Student: Which surface of the target does this nanobody cover?

Tutor: A patch of helix and neighbouring strand on an antibiotic biosynthesis monooxygenase from Rhodospirillales. All structures and binding effects here are model predictions, not experimental findings.

Student: Here is the target: MTGKSMAQGVWQLVRVEVRPDLVEAFLEVQGANAAGSRQEPGCERFQVARARGEEQPGGPAIFYFWEEFRDEAAIDAHRQAPHFQAWKRWLETQPDGAVTRKGIRLEPTGI

And the starting nanobody: DVQLQASGGGSVQAGGSLRLSCVASQNISSFDSVGWYRQVPGSQRERVALIYKKEITYAGSVEGRFTISRDNAKNSIYLQMNNLKPEDSAVYYCRADGLNDYWGQGTQVTVSS

Folding the sequences together gives this model.
């Protein structure tokens, strides 16, 4: 039993900035990643959303990923999945700074 | 937050060797990829060597001369650079990419002819 009254899970919030000309390709590869992630036994939620009102004219498109995993092993399995690796390989082929990320790992509070 | 500390740069004659080191503040085995990049002032940063999972790739200009490796027990990433050329002169940055993309502060390599 993990913790007495503590919530379980490892959640992640990721903010991604995408150069406008790459948005279509980004949505294609991330769509496949999200669909595959939702089929993983240890992935309890995987949502991709586009920012509302945060983007500036001429600036990057801004997306948020909300990810909920059962535990650390579930994240490890996710990171080895073909759909995740396709996303990371695509990201590695982009020009420096064209797609940037800032992620935080979260613990559910149980509220 | 992960911090990367790069070291091992310096000045060397063409044909010489240097070994760069990068120490991470937490377990590097949790990252999807680790690598070395270099930048000459006024140019874009160039990928030199990458370990992605168990696959290693090199820039064509350094293949056969440079070797990337890592030691998970020491949280360290290395770049062995042999047969150095003046065009290898640059600031070298280590990188670890996982949930976030982390960069070392850079270490200068200068190769004189």

Numbering is sequential along each chain, with no antibody scheme. True or false: with D32F, the binder holds the target less well than the starting design does.

Tutor: True, it is predicted to bind less well. In CDR1, D32 forms salt bridges with target R79 and K88 and packs against F84 and K88. The mutant has no reliable pose, plausibly because phenylalanine cannot pair with those positive charges. The start remains our working design.

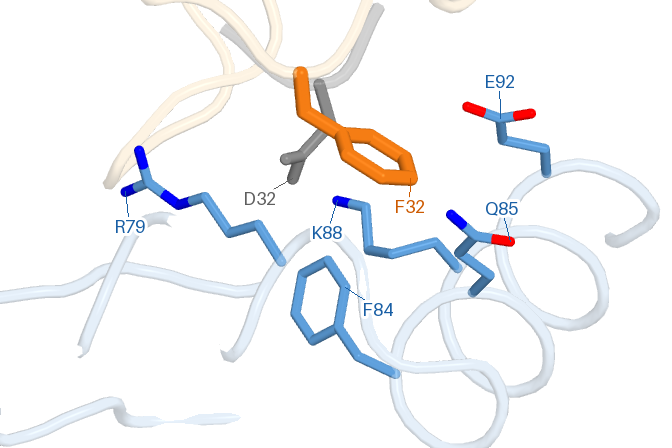
D32F near target R79, F84 and K88, with the old side chain gray, the new one orange and target residues blue. Each close-up shows one of several predicted models, with close polar atoms joined by dashes; only those that persist from model to model count as bonds in the text.

Student: How does binding shift, if at all, with Y52L?

Tutor: It shifts sharply upward in the prediction. In CDR2, tyrosine lies against target Q85 and K88, whereas leucine lies against K88 and R89, perhaps fitting their hydrocarbon stems better. Binder S33 and R47 also gain hydrogen bonds to target E92, and binder F31 a backbone bond to target R79. The working design takes Y52L.

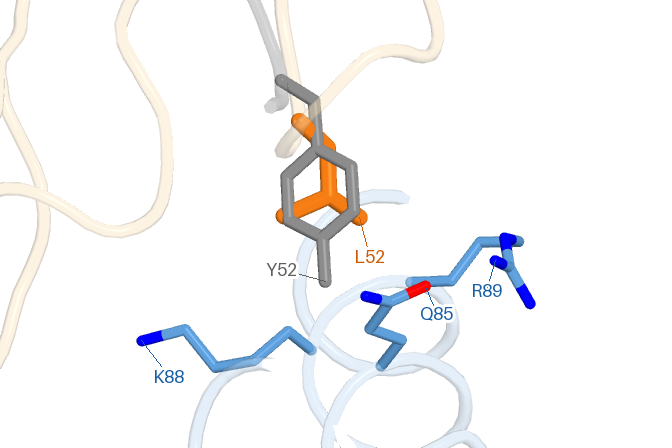
Y52L beside target Q85, K88 and R89.

Student: Should I28V be avoided?

Tutor: Not necessarily; it is predicted to be neutral. Neither side chain at this CDR1 position keeps steady contact with the target. I28 stays.

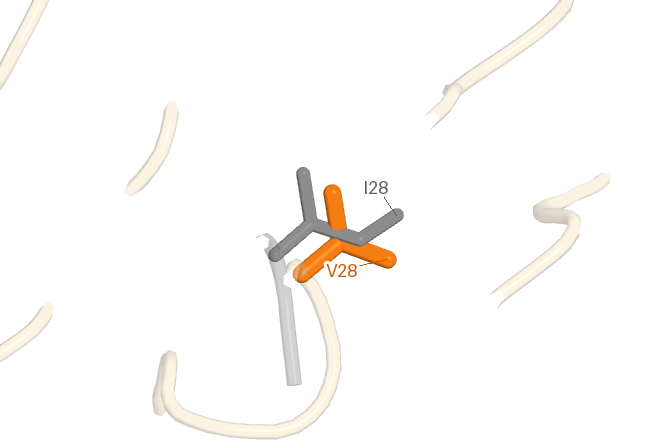
I28V, with no target residue close enough to draw.

Student: Were the binder to carry L52I/N100Y, how would it fare?

Tutor: Likely far worse than the working design. L52 rests on target K88 and R89, while N100 in CDR3 packs against target G103 and hydrogen-bonds to its backbone. No trustworthy pose emerges for the mutant. Either isoleucine's branching or tyrosine's bulk could be responsible, and neither is kept.

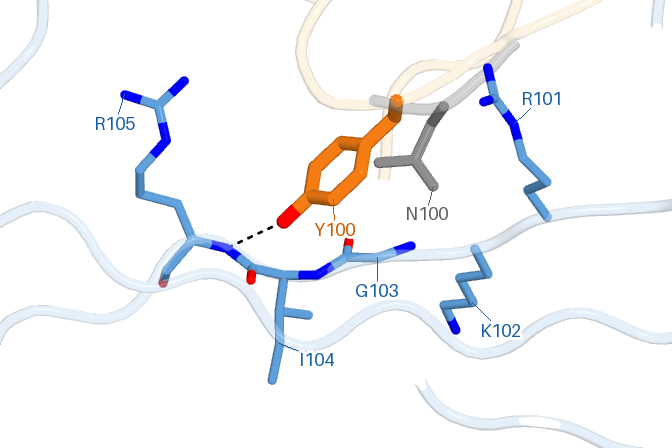
N100Y near target K102, G103 and I104.

Student: Statement: R95L would impair recognition of the target. True?

Tutor: True, predicted recognition suffers. R95 in CDR3 forms a salt bridge with target E92, while leucine only grazes it. That bridge seems worth the cost of placing arginine near the positive target R101, so R95 stays.

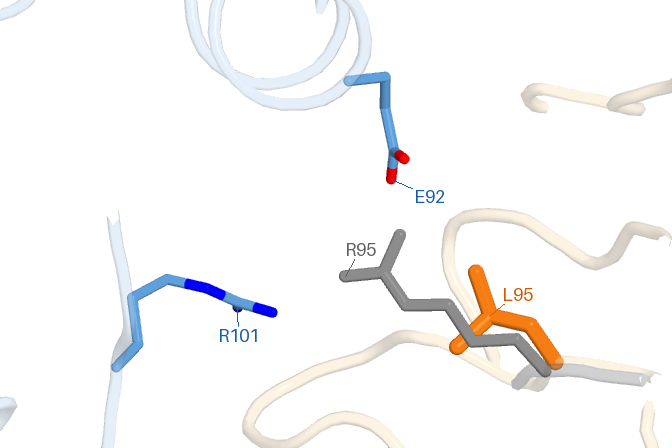
R95L beside target E92 and R101.

Student: Does S33R bring about stronger binding?

Tutor: No, modelled binding weakens. S33 in CDR1 hydrogen-bonds to target E92. Arginine packs there and forms a salt bridge, but also approaches target R101. Repulsion or crowding may outweigh the new bridge, and we keep serine.

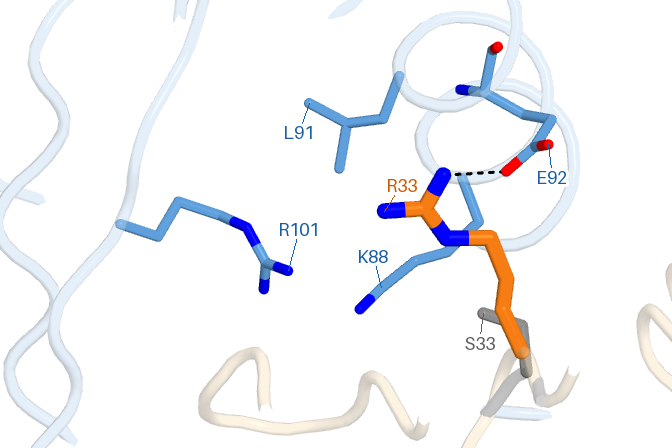
S33R among target K88, E92 and R101.

Student: True or false: with G98P/N100R, the binder no longer binds as well as the working design.

Tutor: True, it is predicted to bind far less well, with no dependable pose. The backbone of G98 in CDR3 hydrogen-bonds to target K88 and R101, and N100 bonds to target G103. Proline restricts the backbone and lacks an amide hydrogen, while arginine adds charge near an already positive strand. Either might disrupt the loop, and both are dropped.

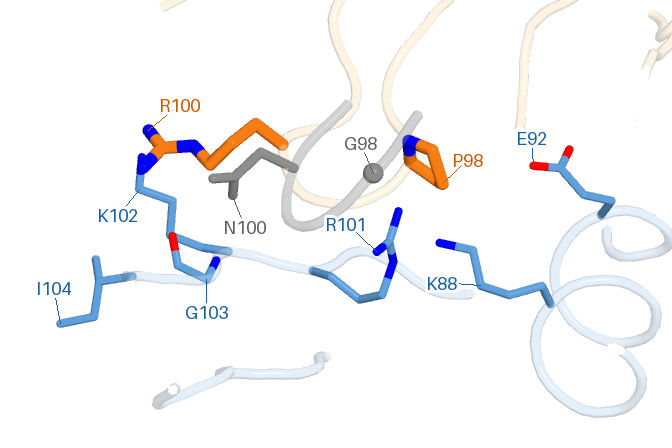
G98P/N100R laid onto the working design's pose, near target K88, R101 and G103.

Student: Can you tell me how binding shifts with K53N?

Tutor: Predicted binding shifts upward. K53 in CDR2 hydrogen-bonds to target Q80 and packs against Q80 and Q85; asparagine keeps only the Q85 packing. Those contacts don't explain the gain, though shedding positive charge near target R79 may help. K53N joins the working design.

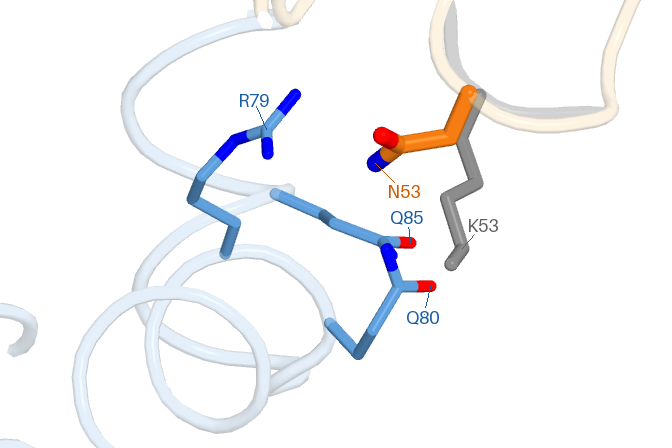
K53N near target R79, Q80 and Q85.

Student: Should S30P/F31Q be avoided?

Tutor: Yes, computed binding drops steeply. Both original CDR1 residues hydrogen-bond to target R79 through their backbones. P30 makes no lasting contact, and Q31 merely packs against R79. Binder D32 also loses target F84 and K88, suggesting that the pair displaces the loop. We leave both out.

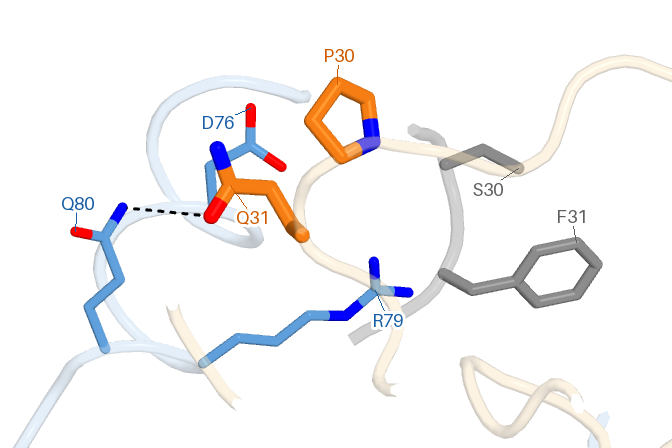
S30P/F31Q near target D76, R79 and Q80, with the old binder laid onto the new pose.

Student: How would a binder carrying L52Y/E55D fare?

Tutor: Likely worse than the working design. Tyrosine adds target Q85 to leucine's K88 and R89 contacts, and D55 in CDR2 forms a salt bridge with R89, which E55 only brushes. However, binder R47 and L50 lose contacts with target E92, and binder N53 loses target Q85. Given Y52L's result, I suspect the tyrosine. Neither is kept.

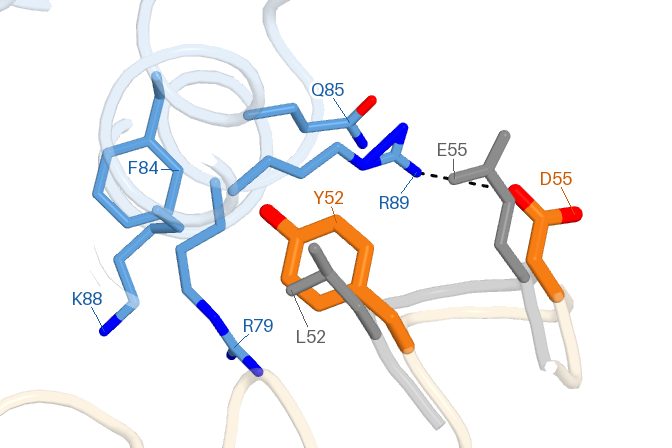
L52Y/E55D beside target Q85, K88 and R89.

Student: Statement: N53Q/N100L would impair recognition. True?

Tutor: True, it is predicted to be badly impaired. Q53 packs against target Q85 as N53 does. L100 still touches target G103, but its side chain cannot make asparagine's hydrogen bond. That loss is a plausible cause, though the mutations aren't separated. Both asparagines stay.

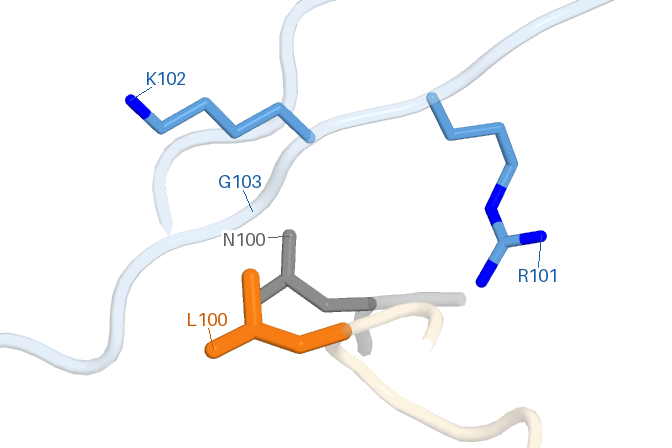
N100L beside target R101, K102 and G103.

Student: Does V34M strengthen binding?

Tutor: No, predicted binding about matches the working design's. Neither valine nor methionine at this CDR1 position engages the target steadily, so V34 stays.

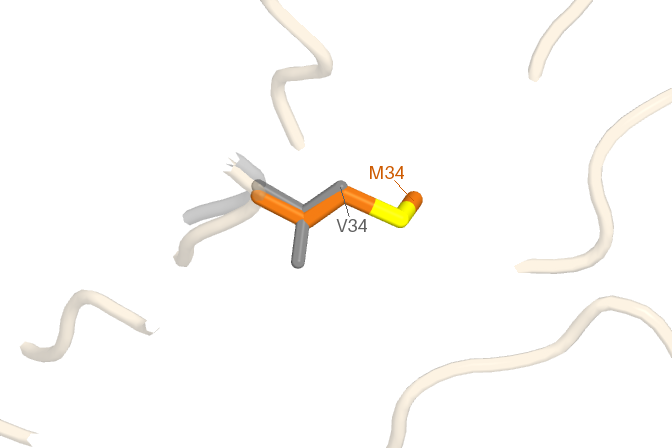
V34M, with no target residue within drawing range.

Student: True or false: with D97S/L99F, the binder holds the target less well.

Tutor: False, it is predicted to bind better. In CDR3, D97 forms salt bridges with target K88 and R101 but sits near the negative E92. Serine hydrogen-bonds to the same two partners without that repulsion. F99 keeps leucine's packing on target Q12, G103, I104 and R105, and also reaches V14.

Elsewhere, binder D101 gains a salt bridge with target R101 and binder N53 a hydrogen bond to target Q85, while binder F31, Y37 and R47 each lose a polar contact. Credit can't be divided between the mutations, and both enter the working design.

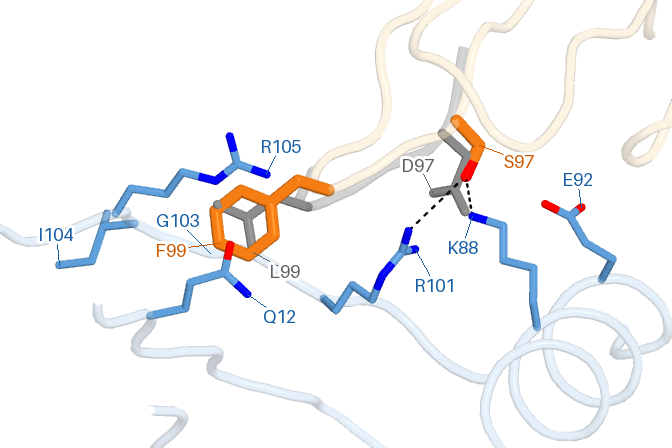
D97S/L99F among target Q12, K88, E92, R101 and I104.

Student: Which way, if any, does binding move with R95Y?

Tutor: Far downward in the prediction. Tyrosine packs against target E92 and hydrogen-bonds to it, but the salt bridge is gone, and binder N100 stops packing on target G103. Together with R95L, this suggests that the positive charge matters. R95 stays.

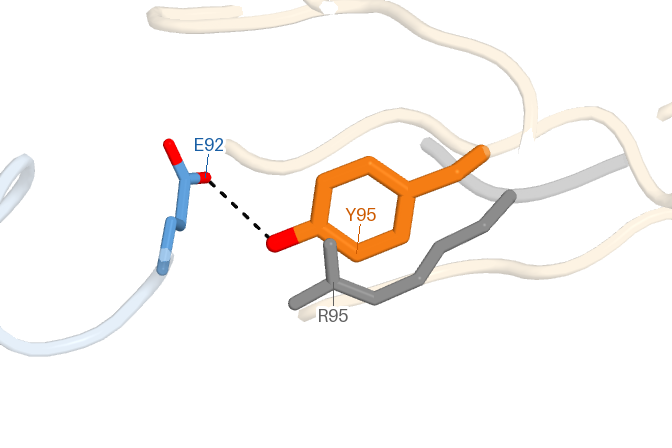
R95Y beside target E92.

Student: Should E55D alone be avoided?

Tutor: Not necessarily; the model finds it neutral. Both acids make only glancing contact with target R89. This supports blaming tyrosine in L52Y/E55D, although the working design has changed since then. We keep E55.

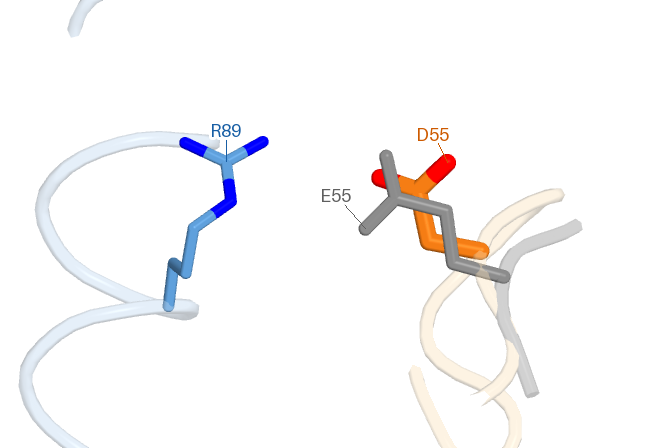
E55D near target R89.

Student: Were the binder to carry D32I/S33R, how would it compare?

Tutor: Likely far worse, and no convincing pose appears. Isoleucine cannot make D32's salt bridges with target R79 and K88, and arginine replaces the serine bonded to target E92. Each position also suffers when mutated alone, so both may contribute. Neither is kept.

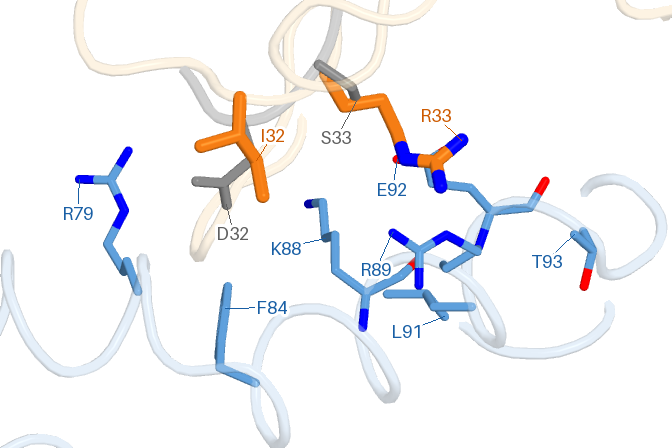
D32I/S33R laid onto the working design's pose, near target R79, K88 and E92.

Student: Which design comes out best overall?

Tutor: The one carrying Y52L/K53N/D97S/L99F, which has a confidently modelled interface and is predicted to bind far better than the start.

Its sequence is: DVQLQASGGGSVQAGGSLRLSCVASQNISSFDSVGWYRQVPGSQRERVALILNKEITYAGSVEGRFTISRDNAKNSIYLQMNNLKPEDSAVYYCRASGFNDYWGQGTQVTVSS

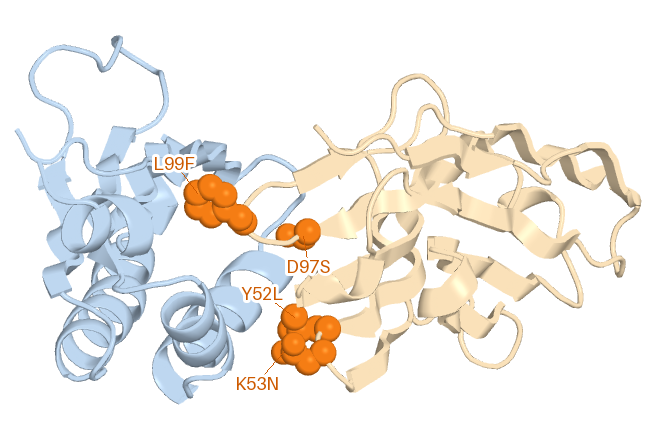
The final complex, with the target pale blue, the binder pale orange and side chains that differ from the start as orange spheres.

Student: So what does this target want from a binder?

Tutor: Along the helical surface, the predictions favor matched charges: an acid at binder 32 for target R79 and K88, and arginine at binder 95 for target E92, supported by a small serine at binder 33. In CDR2 they prefer leucine at 52, against target R89 and E92, and neutral asparagine at 53, bonded to target Q85.

In CDR3 they favor serine at 97 for target K88 and R101, together with phenylalanine at 99 across the strands. They also favor keeping G98 for its backbone bond to target R101 and N100 for its bond to target G103, although these two are only mutated in pairs.

They argue against hydrophobic replacements at binder 32 or 95, arginine at 33, tyrosine at 52, and the proline-containing pairs in CDR1 and CDR3. Conservative changes at binder 28, 34 and 55 make little predicted difference.